# Side-chain swaps in a minibinder against methylated-DNA--protein-cysteine methyltransferase

The target is methylated-DNA--protein-cysteine methyltransferase from Candidatus Peregrinibacteria.

Target sequence: MITEVSTTRFETSLGWLSIRGTPRGILSVTFGVEEAAPQEQVFPFLEQCMHELEEYFSGNRRAFSVPLVMRGSDFQQRVWDALLEIPFGQTVTYGQLAKEVGHPGAARAVGTAVGDNPLAIIVPCHRVLPASGGIGEYASGSDRKEWLLRHEGVISRSAPV

Starting binder sequence: SAEEARRRRILDELFAAFEEAVQNADAKGASMDEFYRLFYEIKDLAKAGRFEAAERVLRKMKRLVRELGQ

Backbone model:
């Protein structure tokens, strides 16, 4: 039996997403691919992931239920698990997240793990903000982070600059 | 629309049933072959707007998932 990784692509208002998965769940969701390649039959969890993302972008979904397969260091996985607990429309600071994962004072290391998130949107690293204000950095660009925060109602339509 | 809402419910239930099938099959060491076939049959029926047929096959899938979990 050969266990395989499959890739599909999903177009959004923020550009194309590349989605990788196994028969057991989703491995990654990343921005920055070009237009879609012809689509093969994909694992059912990839179908579910595309469906849930479509609903998220349409305003009809606030939480994801597709199974995830997160691979990383123990520290990275603790950070990503903590990210998953931040609800739609809410945010935390990097310092709050560092405290939550048992490493108060390690906000910089937590920020690196947040930036290494393999599952854009589904693992909601966009919900982590600097204590100093503003929206901070996002691996896929601050314009995408700002859009996601507006979409979730964290930032108003006319948010200050 | 009413049709879009019905399709959405069928697909949501399909995804939940399939996840349970994976869990139960793992626990029992059972094959997933039938559940893959049922998944795509239901998905195709729902996309084609054949909602009563999709719901009938989904009920069959849910019964098989429950039986596997026993």
């Amino acid at each position: 039996m050969i266990t395989e990784v499959s890739t599909t692509r999903f177009e959004t208002s923020l550009g194309w997403l590349s989605i990788r998965g196994t028969p057991r769940g989703i491995l990654s969701v990343t921005f920055g691919v070009e237009e879609a390649a012809p689509q093969e039959q994909v694992f059912p969890f990839l179908e579910q992931c595309m469906h849930e993302l479509e609903e998220y972008f349409s305003g009809n979904r606030r939480a994801f239920s597709v199974p995830l397969v997160m691979r990383g260091s123990d520290f990275q996985q603790r950070v990503w698990d903590a990210l998953l607990e931040i609800p739609f429309g809410q945010t935390v600071t990097y310092g709050q997240l560092a405290k939550e994962v048992g490493h108060p004072g390690a906000a910089r290391a937590v920020g690196t793990a947040v930036g290494d998130n393999p599952l854009a949107i589904i693992v909601p690293c966009h919900r982590v903000l600097p204590a100093s204000g503003g929206i901070g950095e996002y691996a896929s660009g601050s314009d995408r982070k700002e859009w996601l925060l507006r979409h979730e109602g964290v930032i108003s339509r006319s948010a200050p600059v | 629309s009413a049709e879009e809402a019905r399709r959405r419910r069928i697909l949501d239930e399909l995804f939940a049933a399939f996840e349970e099938a994976v869990q139960n099959a793992d626990a029992k060491g059972a094959s997933m072959d039938e559940f893959y076939r049922l998944f795509y049959e239901i998905k195709d029926l729902a996309k084609a707007g054949r909602f009563e047929a999709a719901e009938r096959v989904l009920r069959k899938m849910k019964r098989l998932v429950r039986e596997l979990g026993q």

Every structure and binding outcome here is a computed prediction, not a measurement.

## Step 1: p.Phe15Asn

The p.Phe15Asn variant is predicted to bind less strongly than the reference, meaning the best design so far, here the starting sequence. An aromatic ring on binder helix 1 becomes a small amide. Neither design can be placed reliably on the target, so contacts offer no explanation.

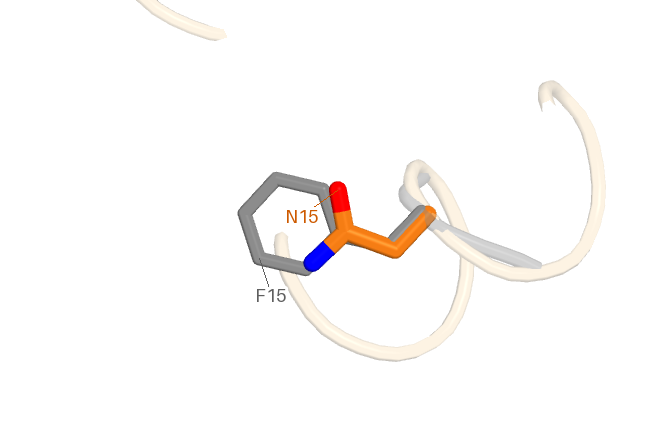
Close-up of p.Phe15Asn with the old binder laid onto the new pose, the old side chain gray and the new one orange; target residues, blue in close-ups, are too distant to appear here. In every panel, a dashed line is a polar contact in that particular model; some don't hold up in repeat predictions, and the text doesn't count them.

## Step 2: p.Lys43Glu

The swap p.Lys43Glu is expected to lower affinity for the target. It reverses a charge on binder helix 2, but the binding pose remains uncertain, so the loss cannot be traced to a contact.

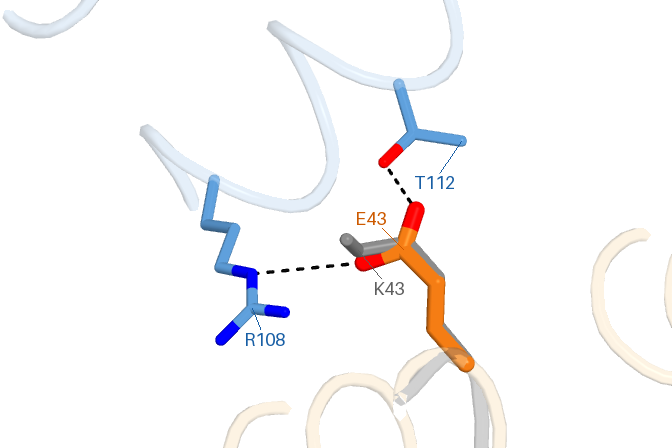
The p.Lys43Glu swap, with the old binder laid onto the new pose and target Arg108 and Thr112 drawn.

## Step 3: p.Lys43Arg

Predicted binding places p.Lys43Arg far above the reference. The binder now has a well-defined pose, in which its Arg43 forms a salt bridge with target Glu47. Lysine is also positive, so the gain probably reflects arginine's longer reach and flat guanidinium group, which can pair with both carboxylate oxygens. This variant becomes the reference.

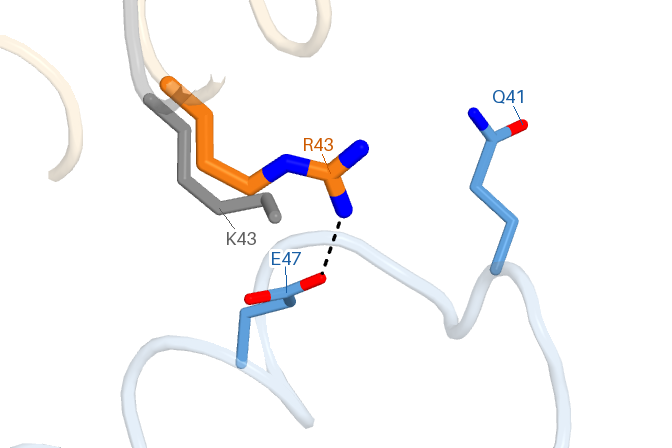
The p.Lys43Arg swap with target Gln41 and Glu47.

## Step 4: p.Asp12Asn

The p.Asp12Asn variant is modelled as binding more tightly than the reference. On binder helix 1, Asp12 holds a negative charge close to target Glu55. Neutral Asn12 instead hydrogen-bonds to target His51, Glu55 and Arg61, and binder Leu11 settles against His51. An amide both donates and accepts hydrogen bonds, which likely suits this patch of mixed charge. The swap is carried forward.

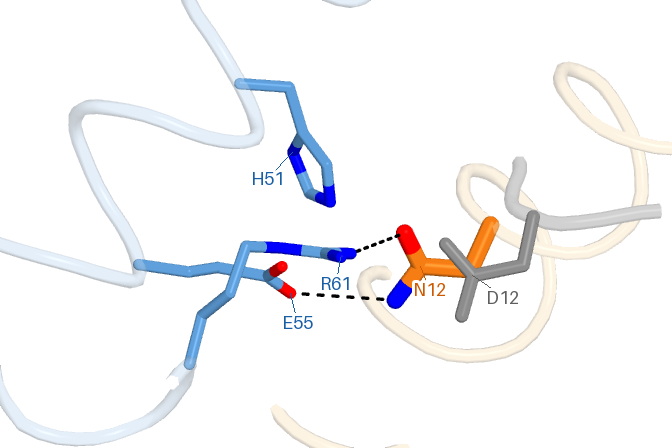
The p.Asp12Asn swap with target His51, Glu55 and Arg61.

## Step 5: p.Phe15Trp

If the binder undergoes p.Phe15Trp, the complex is predicted to form far less readily. Binder Phe15 lies against target Glu47, Gln48 and His51, whereas tryptophan loses Glu47. Binder Leu11 also leaves His51, and binder Asn12 loses its hydrogen bonds to His51 and Glu55. The larger ring seems to dislodge its neighbours.

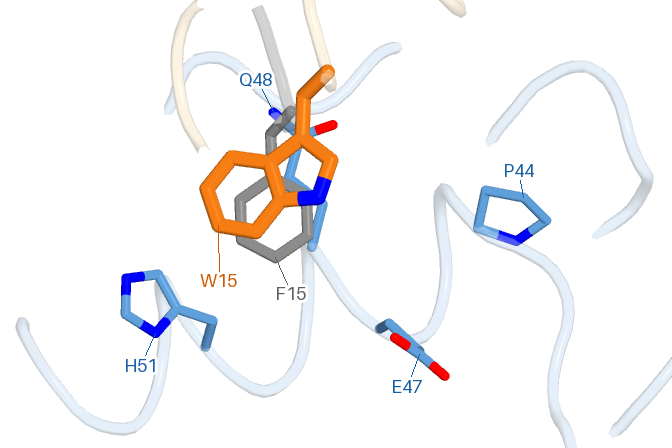
The p.Phe15Trp swap with target Pro44, Glu47, Gln48 and His51.

## Step 6: p.Leu11Arg

With p.Leu11Arg, the binder is expected to bind much less tightly. The new arginine on helix 1 keeps leucine's contact with target His51 and pairs with target Glu55. However, binder Arg8 loses its own bridge to Glu55, and binder Asn12 its bonds to His51 and Glu55. Arg11 appears to compete for an occupied partner. Added packing of binder Asp26 and Arg43 against target Arg24 and Glu47, respectively, does not compensate.

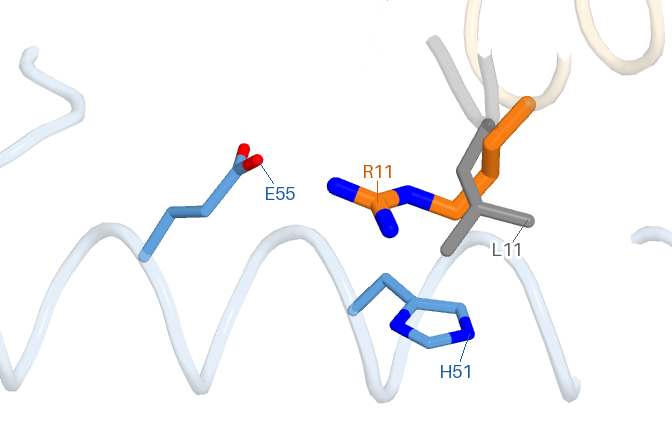
The p.Leu11Arg swap with target His51 and Glu55.

## Step 7: p.Phe15Tyr

The p.Phe15Tyr variant is predicted to bind less strongly than the reference. Both rings touch target Glu47, Gln48 and His51, so the contacts do not explain the drop. Given the tryptophan result, the site may have little room beyond a phenyl ring.

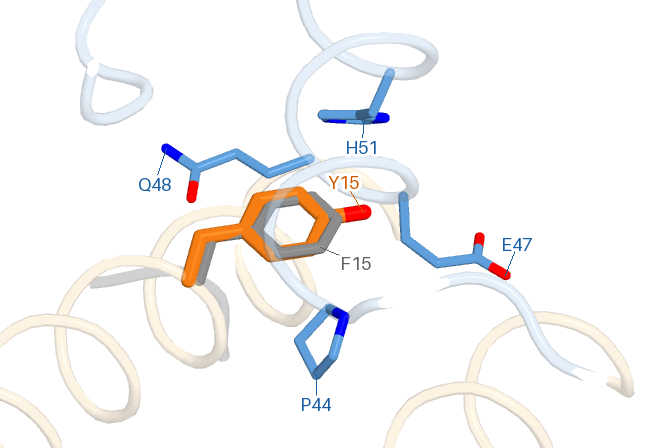
The p.Phe15Tyr swap with target Pro44, Glu47, Gln48 and His51.

## Step 8: p.Arg43Lys

The reversal p.Arg43Lys is expected to lower affinity. In this binder, which now carries Asn12, lysine keeps the salt bridge to target Glu47 and also rests against that residue. A positive charge alone therefore seems insufficient to match arginine, whose bonding geometry may be better.

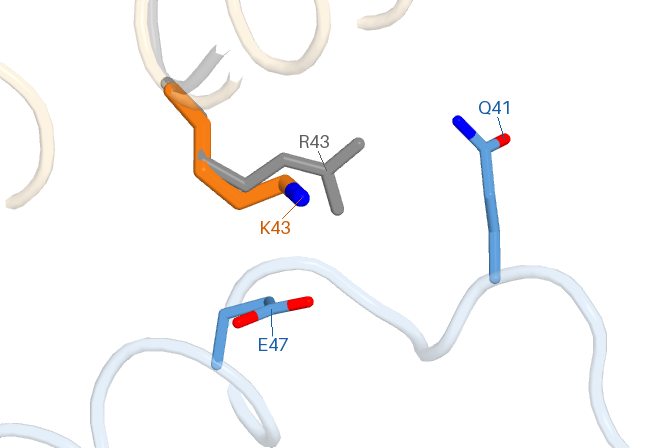
The p.Arg43Lys swap with target Gln41 and Glu47.

## Step 9: p.Arg43Tyr

Computed binding puts p.Arg43Tyr far below the reference. Tyrosine leans on target Glu47 and hydrogen-bonds to it, but arginine's salt bridge is gone. A neutral hydroxyl is apparently a poor substitute for a positive charge here.

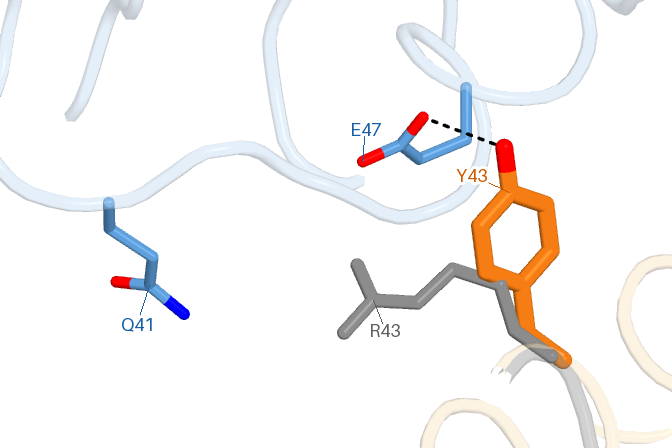
The p.Arg43Tyr swap with target Gln41 and Glu47.

## Step 10: p.Glu19Ser

The p.Glu19Ser variant is modelled as binding more tightly than the reference. Glu19 on binder helix 1 lies against target Phe45 and Pro67, while serine touches only Phe45. Removing a carboxylate from this nonpolar surface plausibly saves the cost of stripping water from a charge, outweighing the lost contact. This variant becomes the reference.

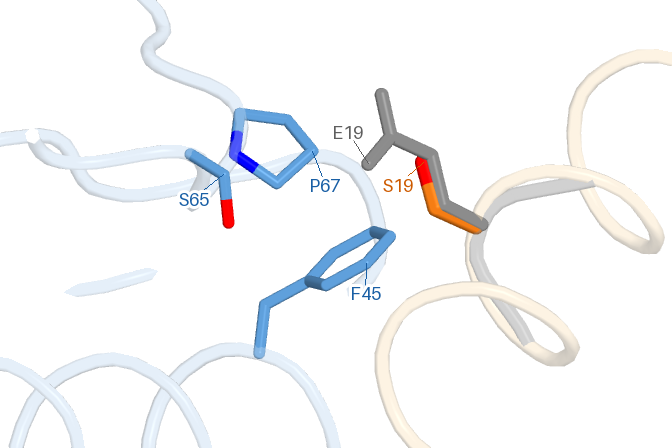
The p.Glu19Ser swap with target Phe45, Ser65 and Pro67.

## Step 11: p.Tyr40Gln

After p.Tyr40Gln, the complex is predicted to form less readily. Tyr40 on binder helix 2 covers target Gln41 and Pro44 and hydrogen-bonds to the backbone of target Val42. Glutamine makes no lasting contact, and the salt bridge from binder Lys47 to target Glu47 also disappears. The rigid ring probably supplies both packing surface and the reach to that backbone.

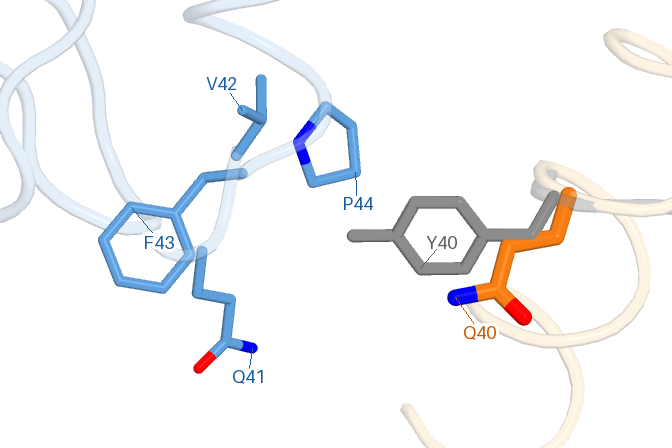
The p.Tyr40Gln swap with target Gln41, Val42, Phe43 and Pro44.

## Step 12: p.Phe39Ser

With p.Phe39Ser, the binder is expected to bind far less tightly. Phe39 on binder helix 2 sits against target Pro44 and Glu47, and with serine there is no longer a reliable pose. The ring likely acts as an anchor that a small polar side chain cannot replace.

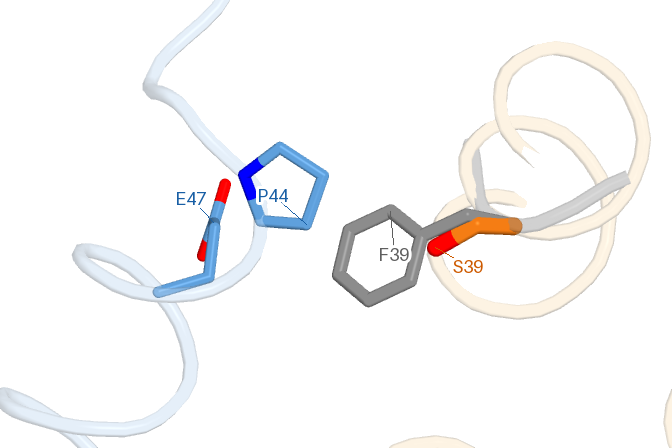
The p.Phe39Ser variant laid onto the earlier design's pose, with target Pro44 and Glu47.

## Step 13: p.Arg63Glu

The p.Arg63Glu variant is predicted to bind about as strongly as the reference. Neither residue at this position on binder helix 3 keeps in contact with the target, which probably explains why the charge reversal is tolerated. The reference retains Arg63.

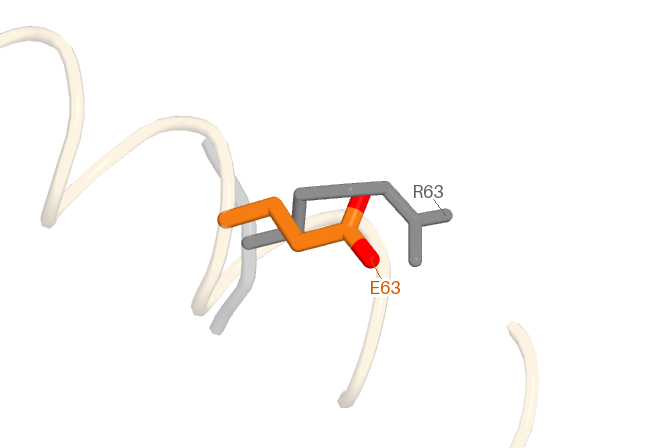
The p.Arg63Glu swap, with no target residue near enough to draw.

## Step 14: p.Arg8Phe

The swap p.Arg8Phe is expected to leave affinity roughly intact. Arg8 on binder helix 1 forms salt bridges with target Glu54 and Glu55. Phenylalanine instead lies against both and against target His51, while binder Glu4 comes near the like-charged Glu54. The new packing may offset the poorer electrostatics. The swap is not kept.

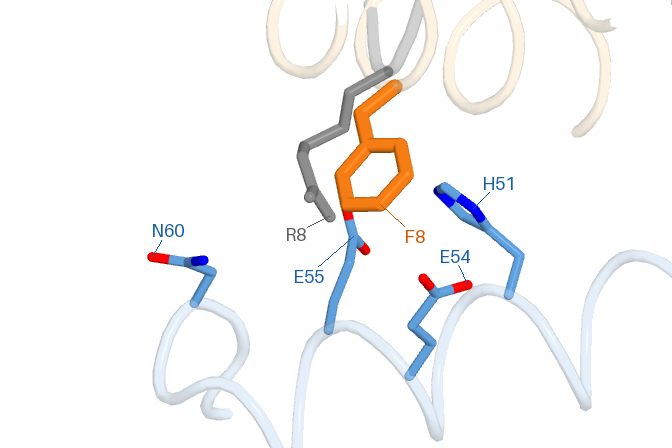
The p.Arg8Phe swap with target His51, Glu54, Glu55 and Asn60.

## Step 15: p.Phe18Ala

Predicted binding places p.Phe18Ala far below the reference. Phe18 on binder helix 1 rests on target Pro44 and Phe45, whereas the alanine variant cannot be positioned with confidence. A methyl group is presumably too small to cover this hydrophobic patch.

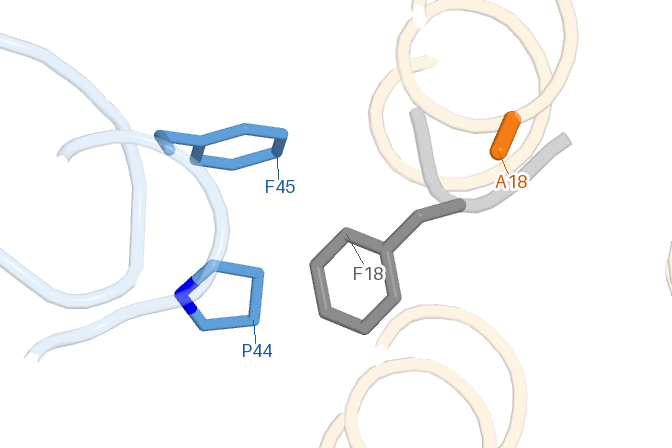
The p.Phe18Ala swap with target Pro44 and Phe45.

## Step 16: p.Arg43Tyr with Ser19 present

Made on the reference carrying Ser19, p.Arg43Tyr is modelled as binding much less tightly. Binder Arg43 here both touches target Glu47 and forms a salt bridge with it. Tyrosine keeps the packing but offers only a hydrogen bond, and binder Lys47 loses its bridge to the same glutamate. This again suggests that the site favors positive partners.

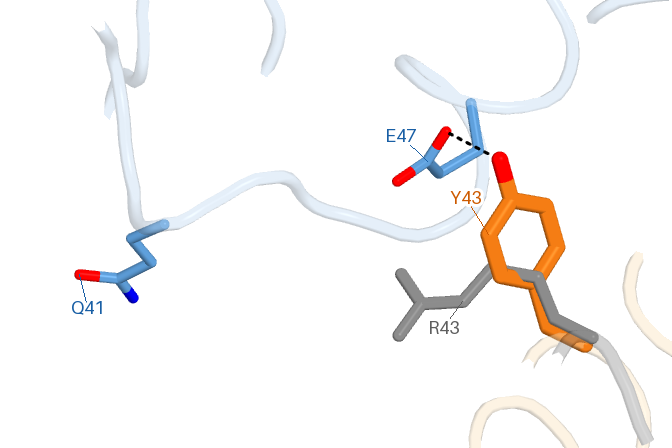
The p.Arg43Tyr swap beside target Gln41 and Glu47.

## Step 17: p.Asn12Asp

If the binder undergoes p.Asn12Asp, the complex is predicted to form less readily. Asparagine's hydrogen bonds to target His51, Glu55 and Arg61 give way to a salt bridge with Arg61 and a negative charge beside Glu55. The bridge apparently cannot repay the repulsion and lost bonds, in agreement with step 4.

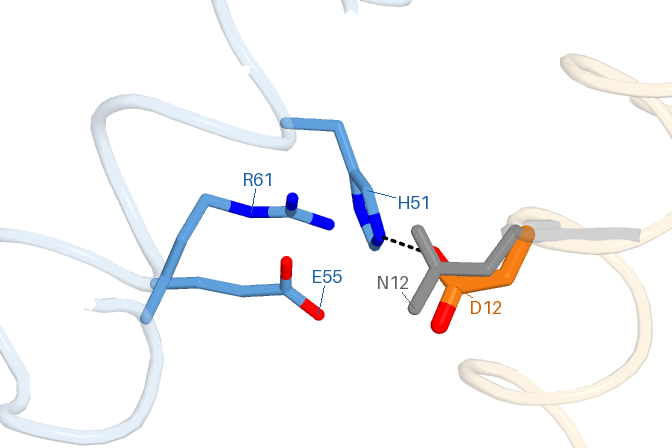
The p.Asn12Asp swap with target His51, Glu55 and Arg61.

## Step 18: p.Tyr36Phe

With p.Tyr36Phe, the binder is expected to bind less tightly. Either ring on binder helix 2 meets target Pro44, so the contacts do not reveal why the hydroxyl matters.

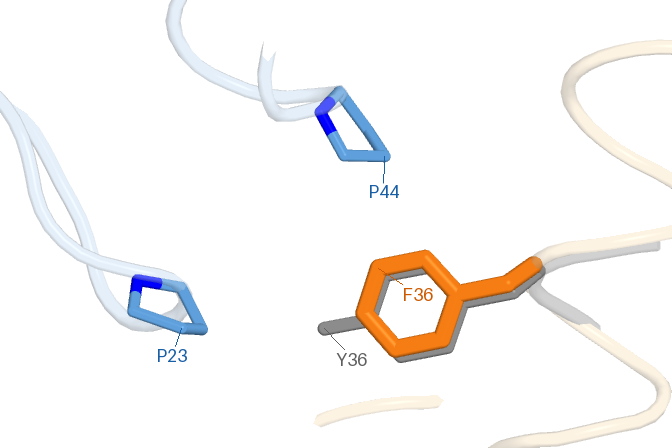
The p.Tyr36Phe swap with target Pro23 and Pro44.

## Step 19: p.Phe18Leu

The p.Phe18Leu variant is predicted to bind far less strongly than the reference. Leucine still reaches target Pro44 and Phe45, but binder Asn12, Ser19 and Lys47 lose their respective interactions with target Arg61, Phe45 and Glu47. Binder Tyr36 gains packing and a backbone hydrogen bond at target Pro23. These scattered changes suggest that the binder shifts when the aromatic ring is missing.

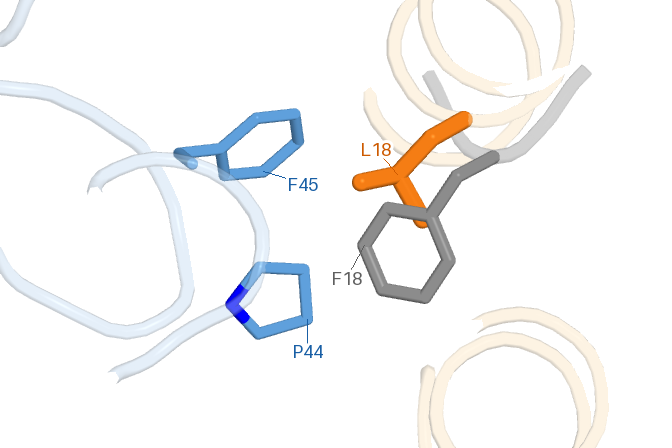
The p.Phe18Leu swap with target Pro44 and Phe45.

## The design with p.Asp12Asn, p.Glu19Ser and p.Lys43Arg

The best design overall is the reference from step 10. It has a confidently modelled interface and is predicted to bind far better than the start.

Final binder sequence: SAEEARRRRILNELFAAFSEAVQNADAKGASMDEFYRLFYEIRDLAKAGRFEAAERVLRKMKRLVRELGQ

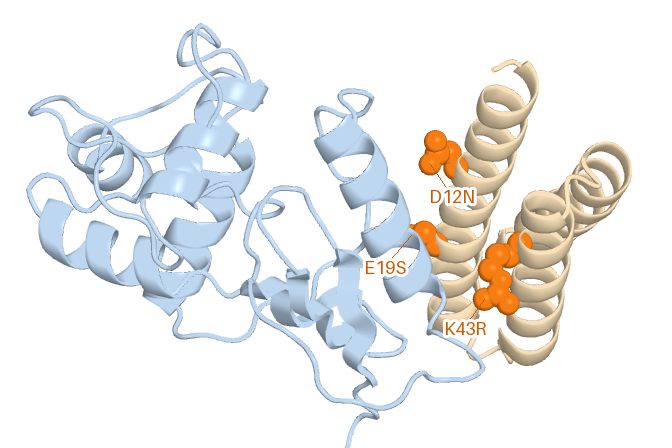
The whole final complex, with the target pale blue, the binder pale orange and side chains that differ from the start as orange spheres.

## What this target wants from a binder

The predictions favor an aromatic centre on binder helices 1 and 2. Binder Phe18, Tyr36, Phe39 and Tyr40 gather around target Pro44, and replacing the ring at 18 or 39 is especially costly. Binder Phe15 lies along target Glu47, Gln48 and His51, where tyrosine fares worse and tryptophan much worse. Beside target Phe45, which binder Phe18 and Val22 also touch, small neutral Ser19 is preferred to glutamate.

Around this centre, the predictions favor arginine at binder position 43 for target Glu47, and asparagine at 12 for target His51, Glu55 and Arg61. Binder position 8 accepts arginine or phenylalanine, and position 63 either charge. Binder Asp26 and Lys47 add salt bridges to target Arg24 and Glu47, respectively, though no swap tests them directly.

The changes to avoid, on these predictions, are an acid at binder position 12 or 19, arginine in place of Leu11, lysine or tyrosine in place of Arg43, and any of the tested replacements of the central aromatics, even one that only adds or removes a hydroxyl.